# A helical minibinder against glycine cleavage system H protein

Target, the glycine cleavage system H protein of Chromohalobacter salexigens: MSHIPANLRYTDSHEWVLDNGDGTVTIGITDHAQEALGDVVFVELPETGRELDAGEEFGVIESVKAASDLYLPLSGEIIAVNESLEDAPETVNDNPYEDGWIIKLKLAEPEALESLLDATAYDALVSAEED

Starting binder, a 69-residue minibinder: SPPNLEGLSRRERERVLWEERKRERRARSAPTLQRLSELQARIEAASGGERRRLEAEMEEVKVEHRAAA

Predicted complex (target, then binder):
């Protein structure tokens, strides 16, 4: 059973979004997503300063099972990347919701957070996929 | 060949360069990722000493892949 924190927002492509409260967010992949990927061996991080639209690719995760593109949940500017993942990509597996964060984004439209799934809706989505 | 960046905005240039870097990295990484995938499948099917030997080989390949990336 995967862990789904109540204080986050989620996408149907298994990214989580933490509202930092200042117009920025932190983004990573869920516990469900890291379990499905298996051992992460490389994370390709974007450059800071890039402006991207919701749904655009912002990174790549490579695991022992597959390579998977990462999709931006909300439009905005990349303001930070988790550089520790270059040396320790397994952090995504070990601690997906804290040390395993991938990017920080300055939102183009902060109200767009309301369009994302809450924990209850995401739990329903994951439960349906496991059925 | 390098992509043509003439006439592109900063945003367009960054997107084109990102796609080029992604394509080059995937081509470079593909053989190692296939080997990792095959090792993972063998580990899942194995037990005992064979499993332990495969797990050790996988860890060596992961370290090599990380250093090369």
């Amino acid at each position: 059973m995967s862990h789904i924190p109540a204080n986050l927002r989620y996408t149907d492509s298994h990214e989580w979004v933490l509202d930092n409260g200042d117009g920025t967010v932190t983004i990573g992949i869920t516990d469900h997503a890291q379990e499905a990927l298996g051992d992460v061996v490389f994370v390709e991080l974007p450059e800071t300063g890039r402006e991207l639209d919701a749904g655009e690719e912002f990174g790549v995760i490579e695991s022992v099972k597959a390579a998977s593109d990462l999709y931006l949940p909300l439009s905005g500017e990349i303001i930070a990347v988790n550089e520790s993942l270059e040396d320790a990509p397994e952090t995504v597996n070990d601690n997906p919701y804290e040390d395993g964060w991938i990017i920080k984004l300055k939102l183009a439209e902060p109200e767009a957070l309301e369009s994302l799934l809450d924990a209850t809706a995401y739990d329903a989505l994951v439960s349906a996929e496991e059925d | 060949s390098p992509p043509n960046l003439e006439g592109l905005s900063r945003r367009e240039r960054e997107r084109v360069l990102w796609e080029e870097r992604k394509r080059e990295r995937r081509a470079r990484s593909a053989p190692t990722l296939q080997r990792l995938s095959e090792l993972q499948a063998r580990i899942e099917a194995a037990s005992g000493g064979e499993r332990r030997r495969l797990e050790a080989e996988m860890e060596e390949v992961k370290v090599e892949h990380r250093a090369a990336a």

The site was a largely acidic surface of strands and loops. On the target, Asp39, Glu44, Glu56, Glu57, Glu62 and Asp69 lay among the nonpolar side chains of Val41, Phe42, Val60 and Val64. The binder laid its long first helix across this surface, while its second helix met the target around Asp39, Val41 and Asp87.

All structures and effects described here were computed, and each verdict came from a prediction of the complex with no experiment behind it. Each step applied one or more swaps to the template, meaning the best design up to that point. Swaps always name binder residues.

## Helix 1 at the Val64 loop and the Phe42 strand

Step 1 was Ser37Ile, in helix 1, where the serine had made a backbone-to-backbone hydrogen bond with target Val64. Computed binding went up, and the swap entered the template. The isoleucine rested against target Lys65. A lysine has a long hydrocarbon stem beneath its charge, which probably gave the branched nonpolar side chain a surface to cover.

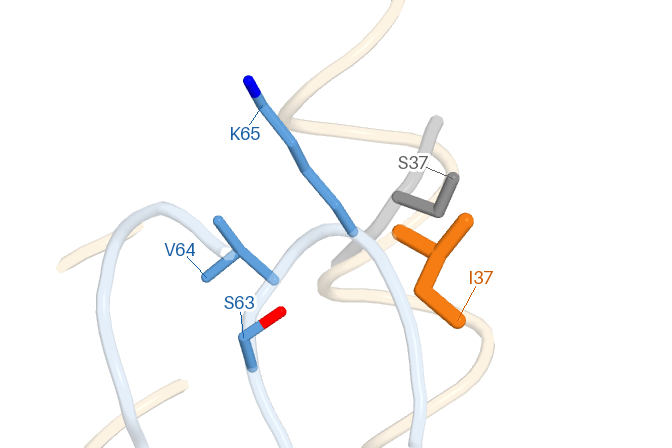
Ser37Ile beside target Ser63, Val64 and Lys65, with the old side chain in gray, the new one in orange and target residues in blue. In every panel, a dashed line is a polar contact in that particular model; the text counts only contacts that most of the models share.

Step 2 made the swap Arg25Lys in the middle of helix 1. The arginine had lain against target Phe42 and formed a salt bridge with Glu44. The calculation strongly disfavored the change. Lysine still paired with Glu44 but no longer met Phe42, which suggests that charge alone was insufficient here. Arginine's longer reach and flat guanidinium group may let it serve an aromatic ring and a carboxylate together.

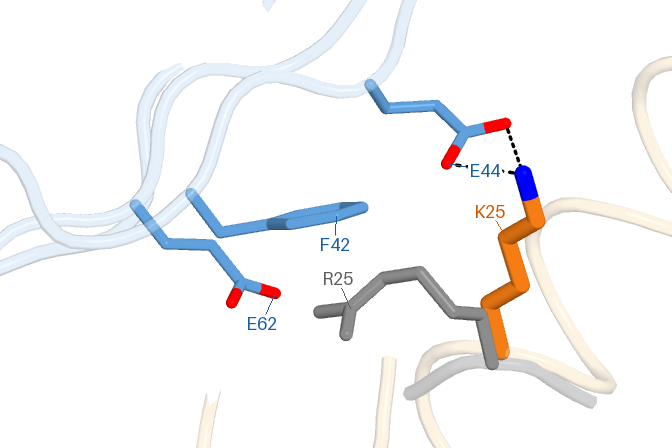
Arg25Lys with target Phe42, Glu44 and Glu62.

## The end of helix 2 and the middle of helix 1

Step 3 combined Arg10Glu + Lys62His + Arg66Asn. Binder Arg10 had no lasting contact with the target. In helix 2, Lys62 had touched target Val41 and formed a salt bridge with Asp39, while Arg66 only grazed target Glu86 and Asp87. The predicted effect was strongly negative, and the binder could no longer be placed reliably on the target. Every swap made the binder less positive, a plausible handicap against an acidic surface, but the loss could not be assigned to any one of them.

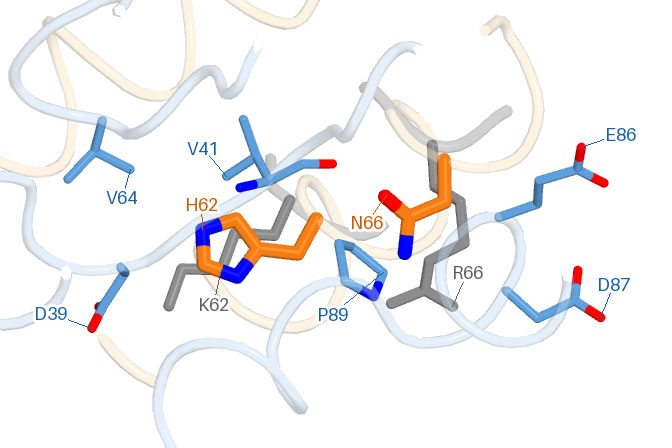
Lys62His + Arg66Asn near target Asp39, Val41, Glu86, Asp87 and Pro89.

In step 4, Trp18Glu + Arg25Phe + Leu33Lys changed the contact face of helix 1. The tryptophan had nestled among target Pro46, Arg50, Phe58 and Gly59, the arginine had engaged Phe42 and Glu44, and the leucine had leaned on Glu62. Computed binding went down sharply. The modelled complex was too uncertain for new contacts to be read. Trading a broad aromatic ring for an acid and removing a salt bridge could both have hurt, though this step did not separate the swaps.

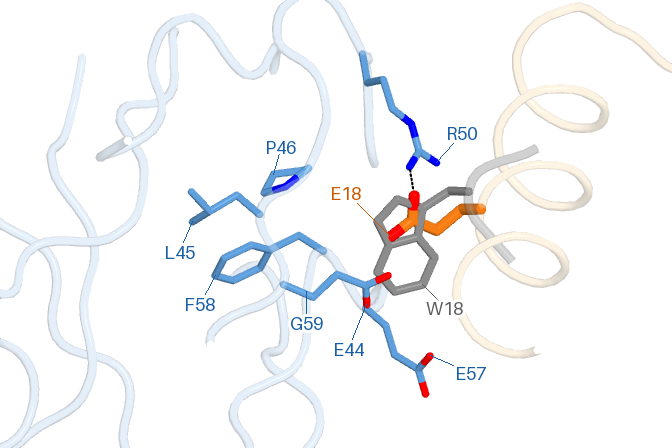
Trp18Glu among target Glu44, Leu45, Pro46, Arg50, Phe58 and Gly59.

Step 5 tried Arg66His alone, near the end of helix 2, where the arginine had been just within reach of target Glu86 and Asp87. Computed binding was essentially unchanged, so the template kept arginine. The histidine settled against Asp87. This peripheral position apparently did not need a full positive charge.

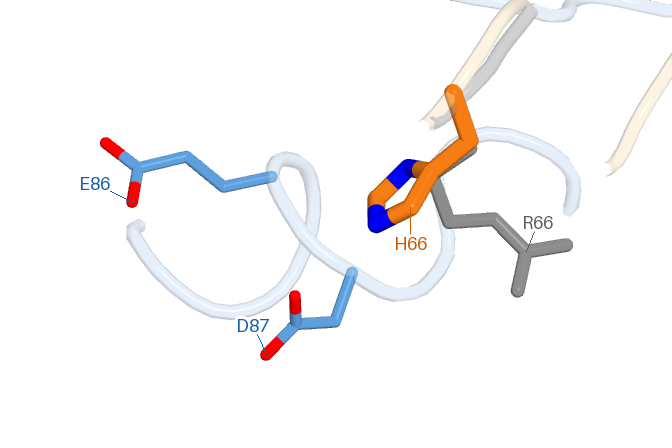
Arg66His next to target Glu86 and Asp87.

Step 6, Lys62Ser, shortened the helix 2 side chain that had lain across target Asp39 and Val41 and paired with the aspartate's charge. The predicted effect was neutral, and the swap was not carried forward. Serine lost the salt bridge and only brushed Val41, while binder Arg66 gained a hydrogen bond to the backbone of target Asp87. Either the bridge was worth little, as is common for ion pairs exposed to water, or the new bond made up for it.

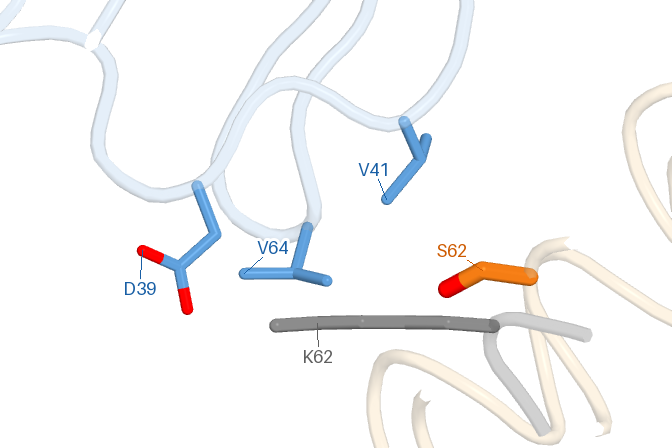
Lys62Ser with target Asp39, Val41 and Val64.

## The start of helix 1 at the Asp53 loop

Step 7 introduced Arg11Gln. The arginine had formed salt bridges with target Asp53 and Glu56 and a hydrogen bond to the backbone of Glu51. The calculation neither favored nor disfavored the swap, and the template stayed as it was. Glutamine kept the backbone bond, lay against Glu51 and hydrogen-bonded to Asp53. Neutral polar contacts seemed able to stand in for charged ones at this end of the site.

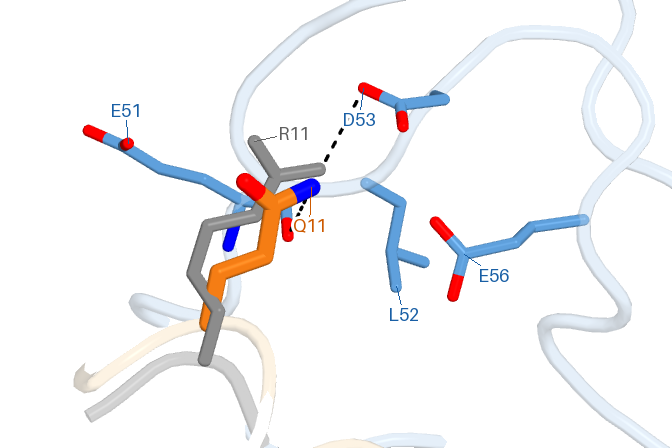
Arg11Gln beside target Glu51, Leu52, Asp53 and Glu56.

## Helix 1 over the central strands

Step 8 was Leu33Phe, at a position where leucine had contacted only target Glu62. The swap was predicted to boost binding and joined Ile37 in the template. The ring kept the Glu62 contact and extended to target Ala66 and Ala67, although binder His65 lost its contact with target Val41. Small alanine side chains leave room for a neighbor, and phenylalanine probably covered surface that leucine could not reach.

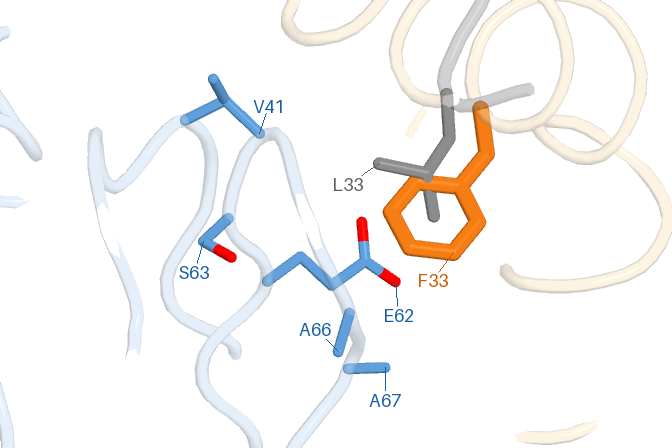
Leu33Phe with target Val41, Glu62, Ser63, Ala66 and Ala67.

Step 9 made the swap Arg25Tyr. In the new template, the arginine lay on target Phe42 and formed salt bridges with both Glu44 and Glu62. Computed binding went far down. Tyrosine still met Phe42 and hydrogen-bonded to Glu62, but the salt bridges were gone. Elsewhere, binder Trp18 lost target Leu45, binder Arg26 lost its bridge to target Asp69, and binder Glu19 was no longer close to target Glu57. A bulky neutral ring was likely a poor substitute for a cation between acids, and it may have shifted the helix as well.

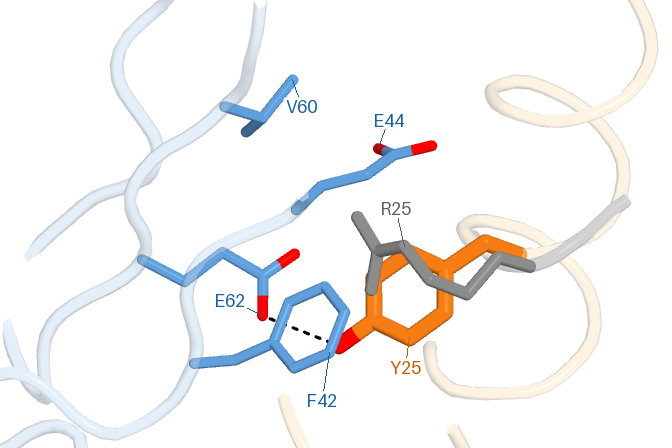
Arg25Tyr among target Phe42, Glu44, Val60 and Glu62.

Step 10 brought together Glu14Asp + Arg26Lys + Glu60Val. Binder Glu14 had made marginal contact with target Arg50, Arg26 had paired with target Asp69, and Glu60 in helix 2 had no consistent partner on the target. The predicted effect was positive, and all three swaps passed into the template.

The new Asp14 sat against target Arg50, Lys26 gave up the salt bridge and only skimmed target Glu62, and binder Val60 still had no stable contact. Binder His65 regained target Val41, and binder Arg66 came to rest on target Asp87. A better seating of helix 2 may have contributed, but the contacts did not clearly explain the gain or single out a swap.

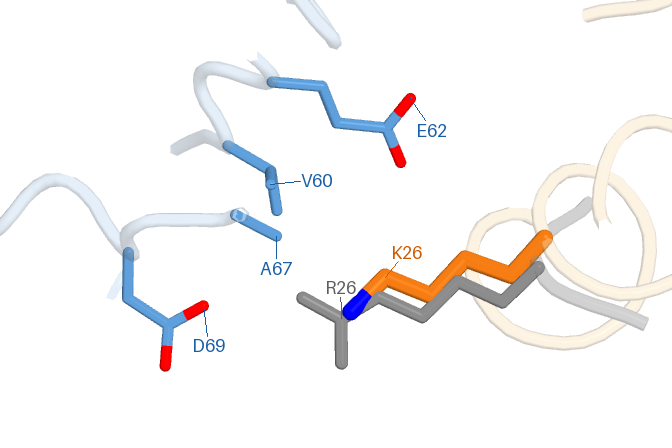
Arg26Lys near target Val60, Glu62, Ala67 and Asp69.

Step 11, Leu36Phe, enlarged a helix 1 side chain that had rested on target Val41. It was heavily disfavored by the calculation. The ring touched target Val64 as well as Val41, and binder Lys22 gained a salt bridge with target Asp69, so the contacts alone did not account for the drop. One possibility is that the space by these valines suited leucine and was too tight for a rigid ring.

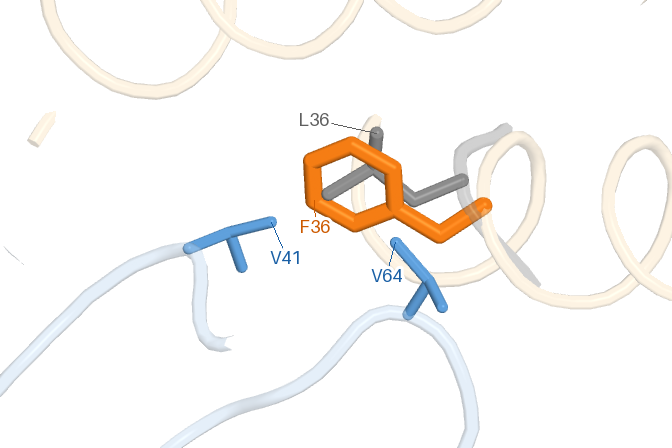
Leu36Phe beside target Val41 and Val64.

Step 12 applied Lys22Arg + Phe33Leu + Arg66Lys. Binder Lys22 had lain along target Glu44, Glu57 and Val60, with a salt bridge to Glu57. Phe33 had covered target Glu62, Ala66 and Ala67, and Arg66 had met target Asp87 and Pro89. The combination was predicted to diminish binding greatly.

Arg22 formed salt bridges with target Glu44, Glu57 and Asp69 but left Val60, Leu33 reached only target Glu62, and Lys66 hydrogen-bonded to the backbone of target Asp87. Binder Asp14 and Arg11 also lost touch with target Arg50 and Leu52, respectively. Given step 8, the return to leucine probably explained part of the loss, though the other swaps may have shared in it.

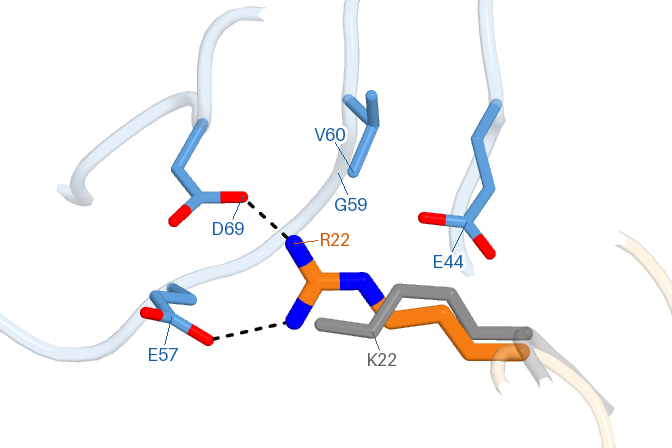
Lys22Arg with target Glu44, Glu57, Gly59, Val60 and Asp69.

## Helix 1 around target Glu57 and Glu44

Step 13 was Glu19Gln, which neutralized a binder acid lying close to the like charge of target Glu57. Computed binding held about level, and the template retained glutamate. The glutamine made only faint contact with Glu57. Binder Lys22 gained a bridge to target Asp69, while binder Arg11 moved against target Glu51 and lost its bridge to Glu56. The repulsion may have been mild, or its relief may have been offset by these shifts.

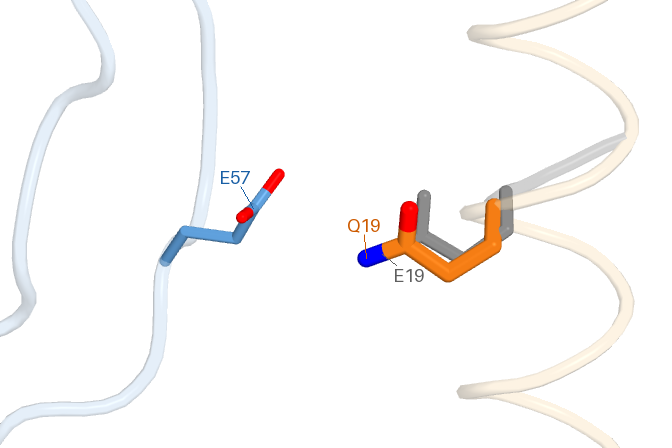
Glu19Gln next to target Glu57.

In step 14, Arg21Val replaced a residue that had hydrogen-bonded to the backbone of target Leu45. The predicted effect was negative. Valine lost that bond and scarcely reached target Glu44. The missing bond, the lost positive charge and valine's modest tendency to form helices were all plausible causes.

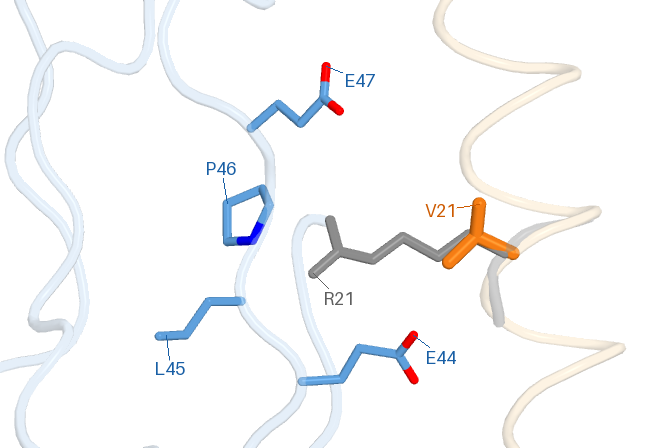
Arg21Val near target Glu44, Leu45, Pro46 and Glu47.

Step 15 tested Arg25Gln, with the template's arginine still lying against target Phe42 and bridging Glu44 and Glu62. Computed binding went down. Glutamine preserved the Phe42 contact without the salt bridges, while binder Lys22 lost target Glu44 and binder Arg11 lost target Leu52. Lysine had earlier kept the charge without the ring contact, so the two results together suggested that the position needed both.

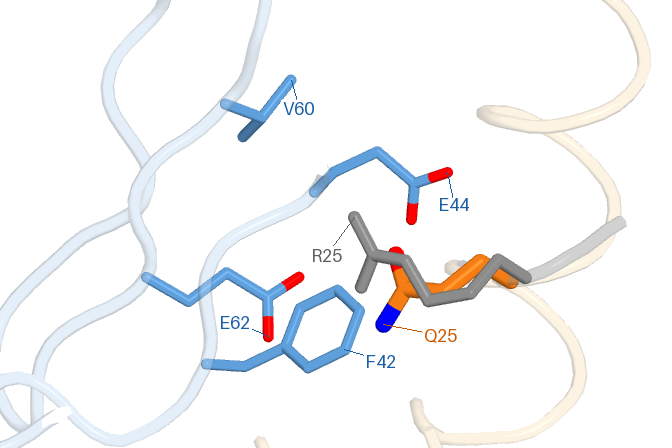
Arg25Gln with target Phe42, Glu44, Val60 and Glu62.

Step 16, Arg25Leu, put an aliphatic side chain where the same arginine had engaged target Phe42, Glu44 and Glu62. This swap was strongly disfavored by the calculation. Leucine touched Phe42 and Glu44, and binder Lys22 exchanged its contact with Glu44 for a bridge to target Asp69. Leucine probably covered a carboxylate without offering it a polar partner, which could explain why it fared worse than glutamine.

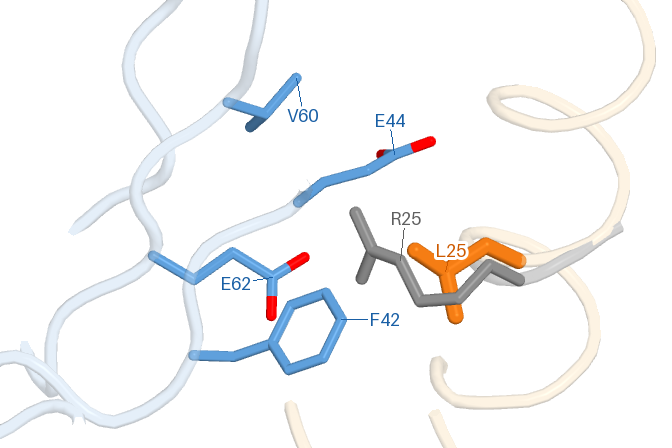
Arg25Leu among target Phe42, Glu44, Val60 and Glu62.

## The whole interface

The best design was the template from step 10, carrying Glu14Asp + Arg26Lys + Leu33Phe + Ser37Ile + Glu60Val. Its computed binding was far above that of the starting binder, and its interface was predicted with confidence.

Final binder: SPPNLEGLSRRERDRVLWEERKRERKARSAPTFQRLIELQARIEAASGGERRRLEAEMEVVKVEHRAAA

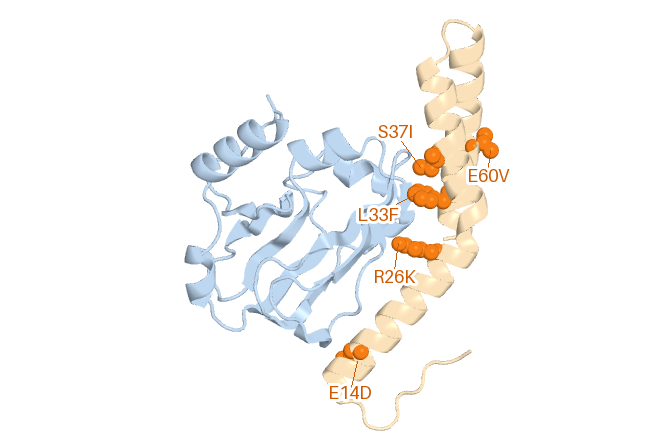
The final complex, with the target in pale blue, the binder in pale orange and the side chains that differ from the start as orange spheres.

The predictions favored a binder that set long basic side chains against the target's acidic center and fitted nonpolar ones to the surface beside it. Arg25 was the clearest requirement, lying on target Phe42 while pairing with Glu44 and Glu62, and lysine, tyrosine, glutamine and leucine all fell short there. Arginine was also preferred to valine at binder position 21. The gains traced to single swaps came from an aromatic ring at position 33, over target Ala66 and Ala67, and a branched nonpolar residue at 37, against target Lys65. Binder Trp18 and Lys22 made broad contacts and looked worth keeping, although they were changed only in combinations. Likewise, Asp14, Lys26 and Val60 were favored only as a set.

Binder positions 11, 19, 62 and 66 each accepted a neutral polar residue with little predicted change. The calculation argued against replacing Arg25, enlarging Leu36 to phenylalanine, or making the combined swaps that stripped several positive charges at once. Extra salt bridges did not by themselves signal better predicted binding, since several disfavored designs gained them.